# Side-chain replacements in a minibinder against ribosomal protein bL19

An arginine on one strand of the target, large ribosomal subunit protein bL19 from Clostridium beijerinckii, placed a positive charge beside a patch of hydrophobic side chains. A 72-residue minibinder was modelled across this patch and the target's N-terminal helix. All structures and binding effects described here were computed, not measured.

Target sequence: MNEIIRAIEAEQIRTDLPKFAIGDTIKVYVKIQEGNKERVQMFEGTVIKKQNGGLRETFTVRRVAYGTGVERTFPMNAPIIDKIEIARKGKVRRAKLYYLRDRVGKSAKVKELLTR

Starting binder sequence: KEEELRELINYLTRENDEAYRSFMEANPPSSSSSYGYGDDDDEFDRLFMRQMAEFYAQRNIKNYKKAIEYLQ

Predicted structure:
Amino acid sequence: MNEIIRAIEAEQIRTDLPKFAIGDTIKVYVKIQEGNKERVQMFEGTVIKKQNGGLRETFTVRRVAYGTGVERTFPMNAPIIDKIEIARKGKVRRAKLYYLRDRVGKSAKVKELLTR
Amino acid sequence: KEEELRELINYLTRENDEAYRSFMEANPPSSSSSYGYGDDDDEFDRLFMRQMAEFYAQRNIKNYKKAIEYLQ
């Protein structure tokens, strides 16, 4: 039973999208059909949430426009997604925090005392 | 044999229906349409949600057909 379920779901998994993480800024290109024609609209924003896994995986992107915030959630494997491009990686901030966590300075000590 | 097919179809349908419900909860109409600029953004959101509803419905049909194919 589980092998058959995995086979059916595997046929629907997309492998043509880049791997991105929470904190990355991505461009999601969405195909919309209007009658006889198809148009592609780009939604750019920061990944703020990823939920579930496998075939059921979804991700949420928050667009920060001047004075207006918009969030949209996409199923990872939906054909409506034309492509995804990673505009900016979010790892730089974690690298700096990791460096401080190695307890090199007084700031690291203060931070540890506060988390107790 | 017939029990296995029914169990497989029930499982795939339940999983897909739960995925659609989770998708709808993540994309409530008031949060996406209230903040749009211009009619094109509102129309895009409506078409997007319609096409996603069709996608989840078609997945149930595909899963049903595939379940029969694997167990026949």
């Amino acid at each position: 039973m589980n092998e058959i379920i995995r086979a059916i779901e595997a046929e629907q998994i997309r492998t043509d999208l880049p791997k991105f993480a929470i904190g990355d800024t991505i461009k999601v290109y969405v195909k919309i059909q209007e009658g006889n024609k198809e148009r592609v609209q780009m939604f750019e924003g920061t990944v703020i949430k990823k939920q579930n896994g496998g075939l059921r995986e979804t991700f949420t992107v928050r667009r920060v426009a001047y004075g207006t915030g918009v969030e949209r959630t996409f199923p990872m494997n939906a054909p409506i997604i034309d492509k995804i491009e990673i505009a900016r990686k979010g790892k730089v901030r974690r690298a700096k925090l990791y460096y401080l966590r190695d307890r090199v300075g007084k700031s690291a000590k203060v931070k540890e005392l506060l988390t107790r | 044999k017939e029990e296995e097919l029914r169990e497989l179809i029930n499982y795939l349908t339940r999983e897909n229906d739960e995925a659609y419900r989770s998708f709808m909860e993540a994309n409530p109409p008031s949060s996406s349409s209230s903040y749009g600029y211009g009619d094109d953004d509102d129309e895009f959101d409506r078409l997007f949600m319609r096409q996603m509803a069709e996608f989840y419905a078609q997945r149930n049909i595909k899963n049903y057909k595939k379940a029969i194919e694997y167990l026949q």

Each mutant was made from, and compared with, the best design so far, called the working design.

## D to E at position 41

This variant was predicted to bind as well as the starting design. Binder D41, in the second helix, only grazed target Q41, and the longer glutamate found no steady partner. Aspartate was retained.

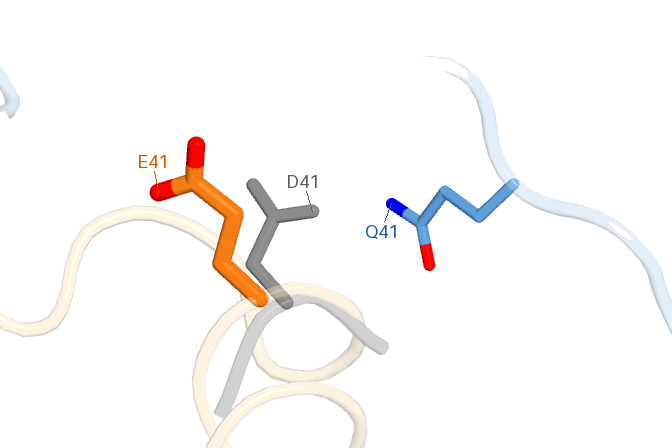
D to E at position 41 near target Q41, with the old side chain gray, the new one orange and the target residue blue. Here and below, any dashes link polar atoms that lie close in one sampled model; the description keeps to bonds found in a majority of the models.

## L to I at position 8 and F to Y at position 48

With these replacements, the binder was unchanged in predicted binding, and neither was kept. In the first helix, binder I8 still lay against target I4 and I5 but exchanged M1 for N2. In the second, binder Y48 preserved most of the ring's packing, lost target I32 and hydrogen-bonded to the target T73 backbone.

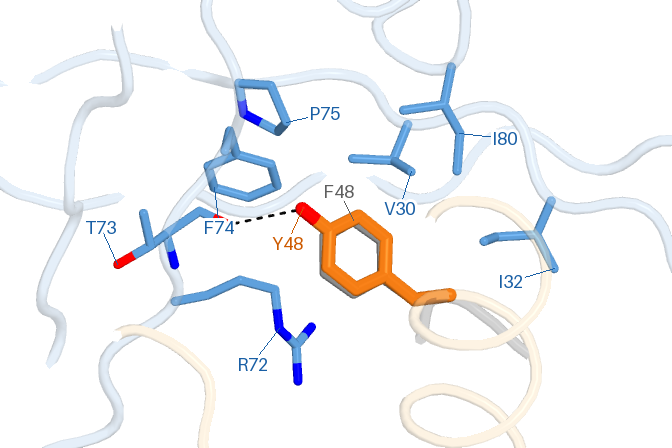
F to Y at position 48 among target V30, I32, R72, T73, F74 and I80.

## Y to I at position 35

Predicted affinity stayed about the same. Binder Y35, in the loop, had only brushed target V70, and isoleucine made no lasting contact, so there was probably little to lose. Tyrosine stayed.

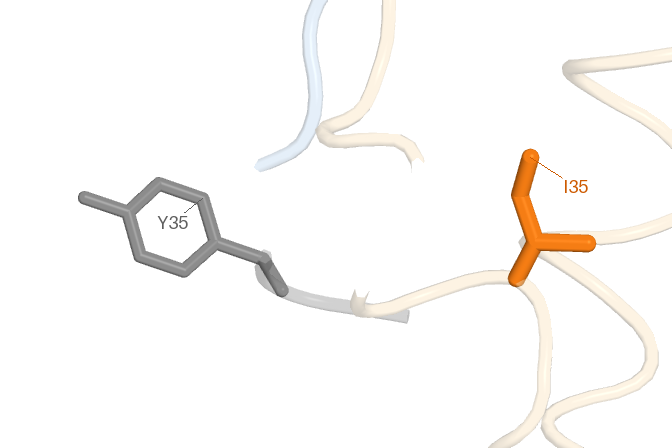
Y to I at position 35, with the old binder overlaid on the new pose and no target residue near enough to draw.

## F to D at position 48

In the calculation, this replacement appeared to compromise binding, and it was discarded. Binder F48 had nestled among target V30, I32, R72, F74 and I80, whereas aspartate scarcely reached target Q33. Neighbouring binder F44 also lost much of its packing. A small, charged group was presumably a poor match for this largely hydrophobic patch.

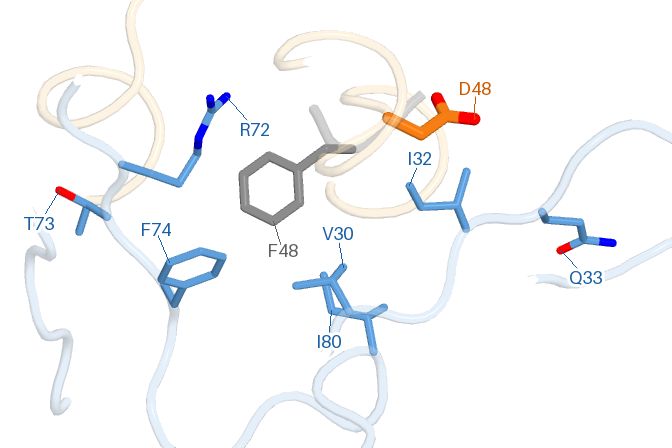
F to D at position 48 with target V30, I32, Q33, R72, F74 and I80.

## A to L at position 26 and F to I at position 55

This pair was modelled as neutral for binding and was not adopted. Binder L26, in the first helix, stayed against target T73, added a backbone hydrogen bond to it and reached target Q51. Binder I55, in the second, kept target P79 while trading A78 for I80.

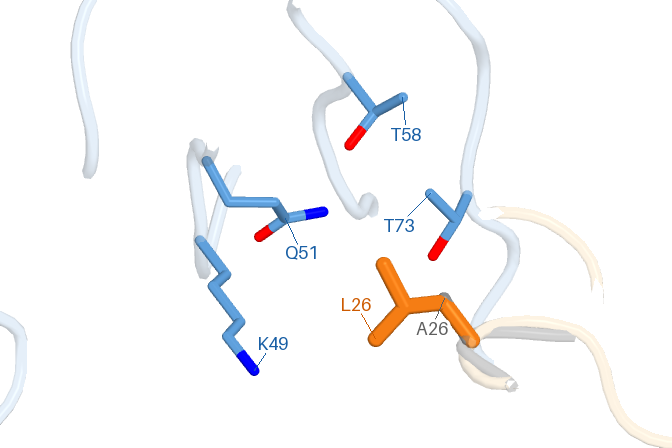
A to L at position 26 with target K49, Q51, T58 and T73.

## L to F at position 47 and Q to H at position 51

This second-helix variant was expected to bind slightly less tightly than the working design and was set aside. Binder F47 left target E34 and spread over K31, I32, Q33 and I80. Binder Q51 had hydrogen-bonded to the backbone of target K31 and Q33, but histidine retained only packing against target I80. Losing those bonds may have outweighed the added packing, although neither replacement was tested alone.

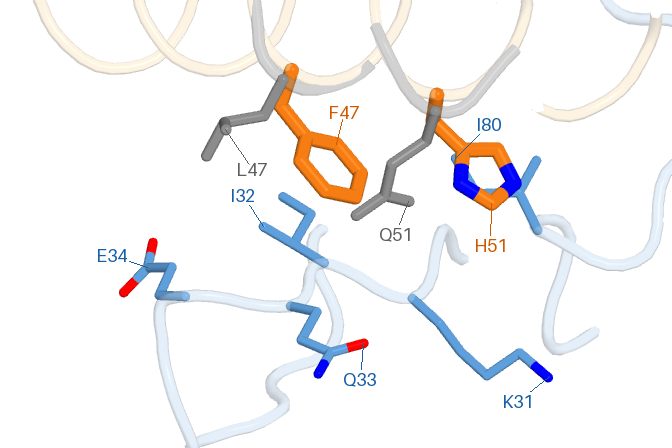
L to F at position 47 and Q to H at position 51 with target K31, I32, Q33, E34 and I80.

## L to I at position 8 and M to L at position 24

Carrying these first-helix replacements, the binder was slightly improved in predicted binding and became the working design. Binder I8 again exchanged target M1 for N2, while position 24 had no steady contact before or after. Binder L12 gained packing against target E9, and binder E15 against target R56. The benefit could not be assigned to either replacement.

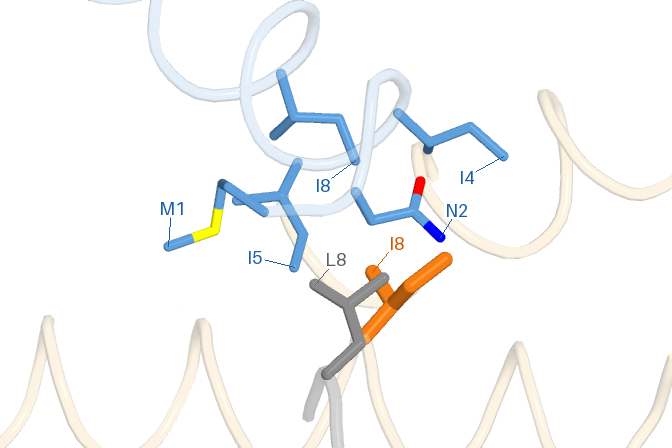
L to I at binder position 8 with target M1, N2, I4, I5 and I8.

## D to R at position 45

Predicted affinity went up slightly, and the replacement was carried forward. Binder D45, in the second helix, had formed a salt bridge with target R72, which the new arginine hardly touched. Farther away, binder Y70 gained packing against target E11. The contacts did not readily explain why giving up a salt bridge helped.

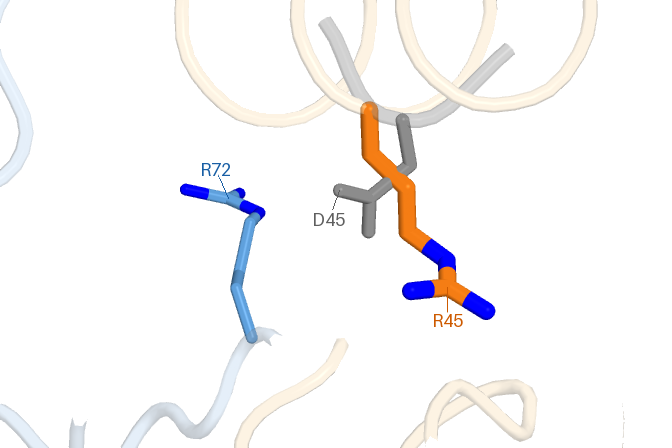
D to R at position 45 beside target R72.

## D to E at position 41, alongside binder R45

This replacement appeared neutral in the calculation and was not kept. Binder D41 had only skimmed target Q41 and R72, whereas glutamate, longer by a methylene group, formed salt bridges with target R63 and R72. The cost of stripping water from charged groups may have offset their attraction.

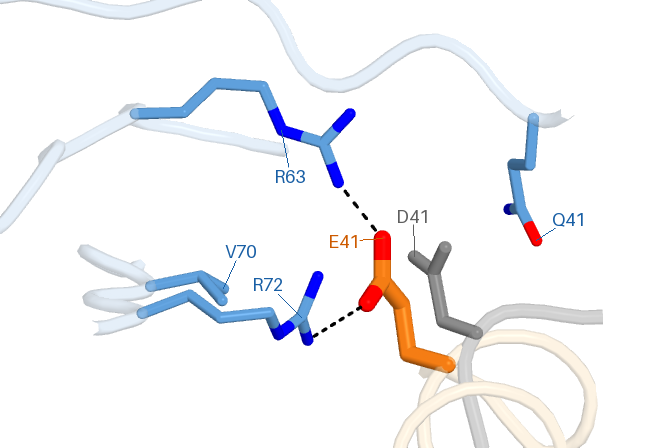
D to E at position 41 with target Q41, R63, V70 and R72.

## A to V at position 67 and Y to W at position 70

This pair, near the end of the second helix, was predicted to be detrimental to binding and was dropped. Position 67 remained in marginal contact with target I8. Binder Y70 had lain along target I4, A7, I8 and E11 and hydrogen-bonded to E11, but tryptophan kept only I4 and A7. Loss of the tyrosine's hydroxyl and fit was a plausible cause, though valine could have contributed.

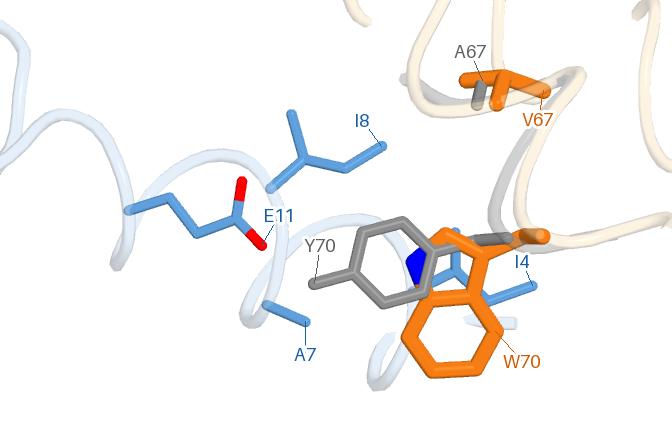
Y to W at position 70 and A to V at position 67 with target I4, A7, I8 and E11.

## G to K at position 36 and D to E at position 41

This variant was expected to bind slightly more tightly, and both replacements entered the working design. Binder E41 again bridged target R63 and R72. Position 36, early in the second helix, made no steady contact as either glycine or lysine. Because glutamate alone had been neutral, lysine probably contributed, perhaps by steadying the helix in place of a flexible glycine.

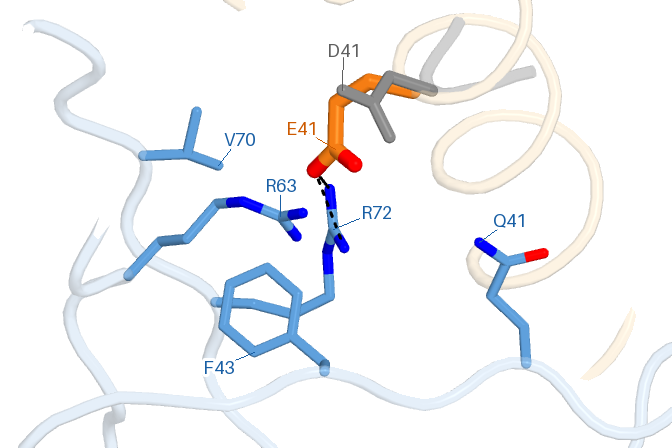
D to E at position 41 with target Q41, F43, R63, V70 and R72.

## K to F at position 62

With this replacement, the binder was improved in predicted binding, and it became the working design. Binder K62, in the second helix, had no steady contact in the preceding design, whereas phenylalanine rested against target Q12. The flat ring likely covered that part of the target's helix better than a mobile, charged lysine.

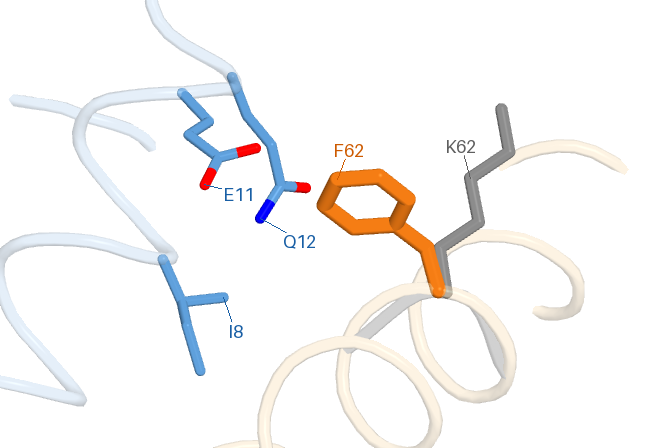
K to F at position 62 with target I8, E11 and Q12.

## G to S at position 38 and E to R at position 43

Predicted affinity for this second-helix mutant held level, and it was not retained. Position 38 stayed clear of the target. Binder E43 had sat near the like-charged target E34. Arginine turned this into a salt bridge but approached target R39, possibly exchanging one repulsion for another. Binder E41 also lost its bridge to target R72.

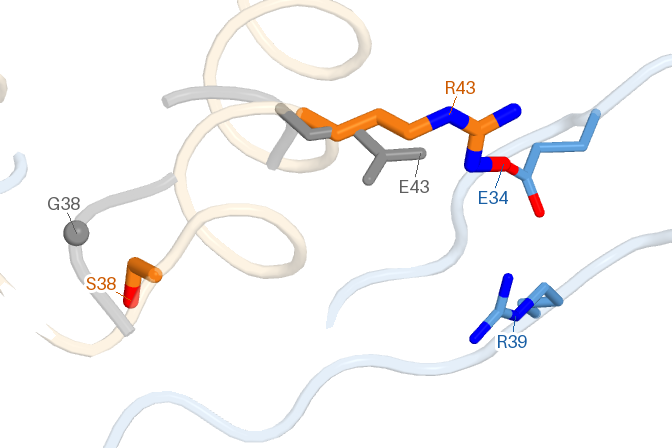
E to R at position 43 and G to S at position 38 with target E34 and R39.

## N to S at position 27 and F to S at position 44

These replacements appeared neutral in the model and were left behind. In the loop, binder S27 gave up the asparagine's hydrogen bond to the target T73 backbone. In the second helix, binder F44 had covered target V30, I32, Q41 and R72, while serine hydrogen-bonded to Q41 and R72. The new polar contacts may have compensated for the losses.

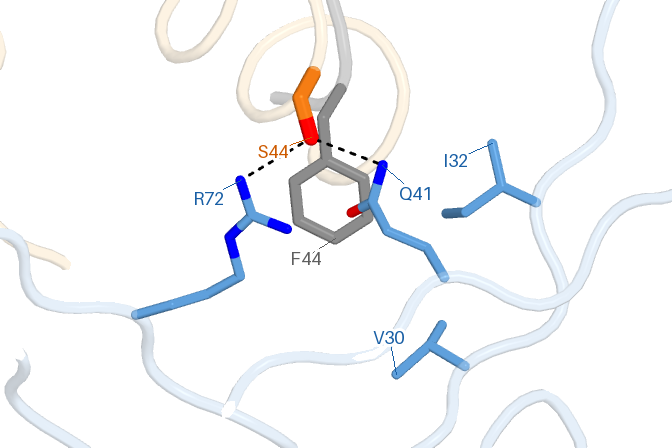
F to S at position 44 with target V30, I32, Q41 and R72.

## E to D at position 41 and R to D at position 45

Restoring both starting aspartates was computed to be detrimental to binding, so the working design stood. Binder D45 regained its salt bridge with target R72, but the shorter D41 bridged neither target R63 nor R72. Binder Q51 also lost its bonds to the target backbone, and binder A26 its bond to target T73. The result agreed with the earlier gains without separating the two positions.

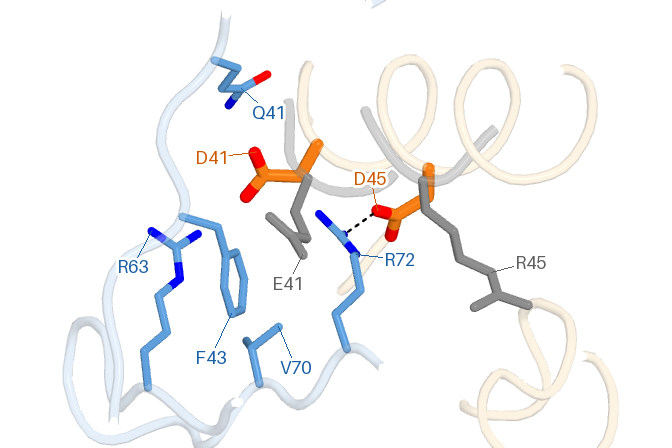
E to D at position 41 and R to D at position 45 with target Q41, F43, R63, V70 and R72.

## L to N at position 12

This first-helix variant was predicted to bind as well as the working design and was not adopted. Binder L12 had leaned on target I8 and E9, whereas asparagine made only glancing contacts. New packing of binder E4, E7 and I8 against target M1 may have made up the difference.

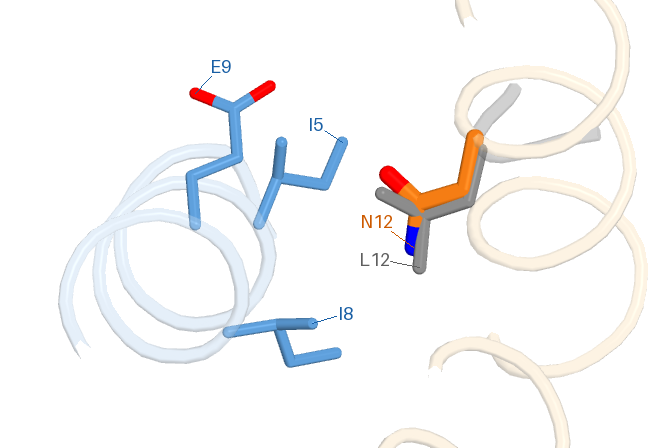
L to N at position 12 with target I5, I8 and E9.

## F to Q at position 44 and F to Y at position 48

Carrying this pair, the binder was unchanged in predicted binding, and both phenylalanines stayed. Binder Q44 exchanged packing against target V30, I32 and R72 for hydrogen bonds to target R39 and Q41. Binder Y48 kept target V30, R72 and F74, lost I80 and again bonded to the T73 backbone. Polar gains seemingly balanced the lost packing.

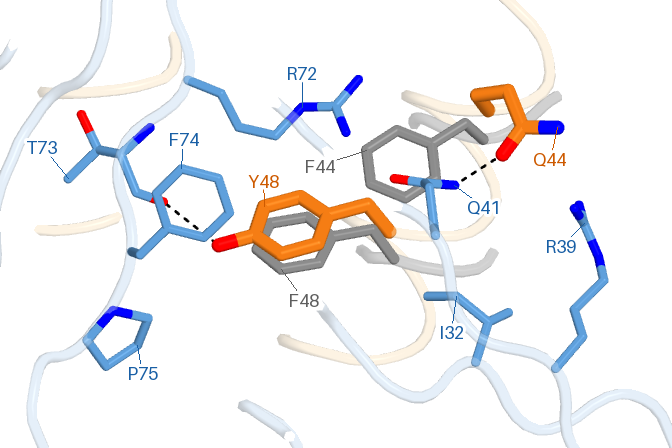
F to Y at position 48 and F to Q at position 44 with target I32, R39, Q41, R72, T73 and F74.

## The final design and what the target favored

The best design carried L to I at position 8, M to L at position 24, G to K at position 36, D to E at position 41, D to R at position 45 and K to F at position 62. It was predicted to bind far better than the starting design, with moderate confidence in the modelled interface.

Final binder sequence: KEEELREIINYLTRENDEAYRSFLEANPPSSSSSYKYGDDEDEFRRLFMRQMAEFYAQRNIFNYKKAIEYLQ

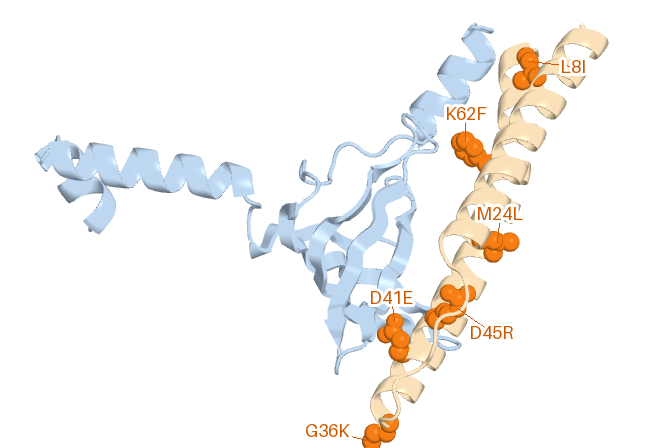
The final complex, with the target pale blue, the binder pale orange and side chains that differ from the start as orange spheres.

The binder's second helix carried most of the interface. The predictions favored an aromatic ring at binder position 48, against target V30, R72 and F74, and phenylalanine at position 62, against target Q12. Near target R63 and R72, they favored binder E41 together with K36 and R45, although added salt bridges alone did not ensure a gain. Paired replacements suggested keeping binder Q51 for its bonds to the target backbone and binder Y70 for its fit along the target's helix.

Binder positions 12 and 44 tolerated the polar residues tried, and position 35 tolerated isoleucine. The changes to avoid, according to the predictions, were aspartate at binder position 48, aspartates at both 41 and 45, V67 with W70 and, more mildly, F47 with H51.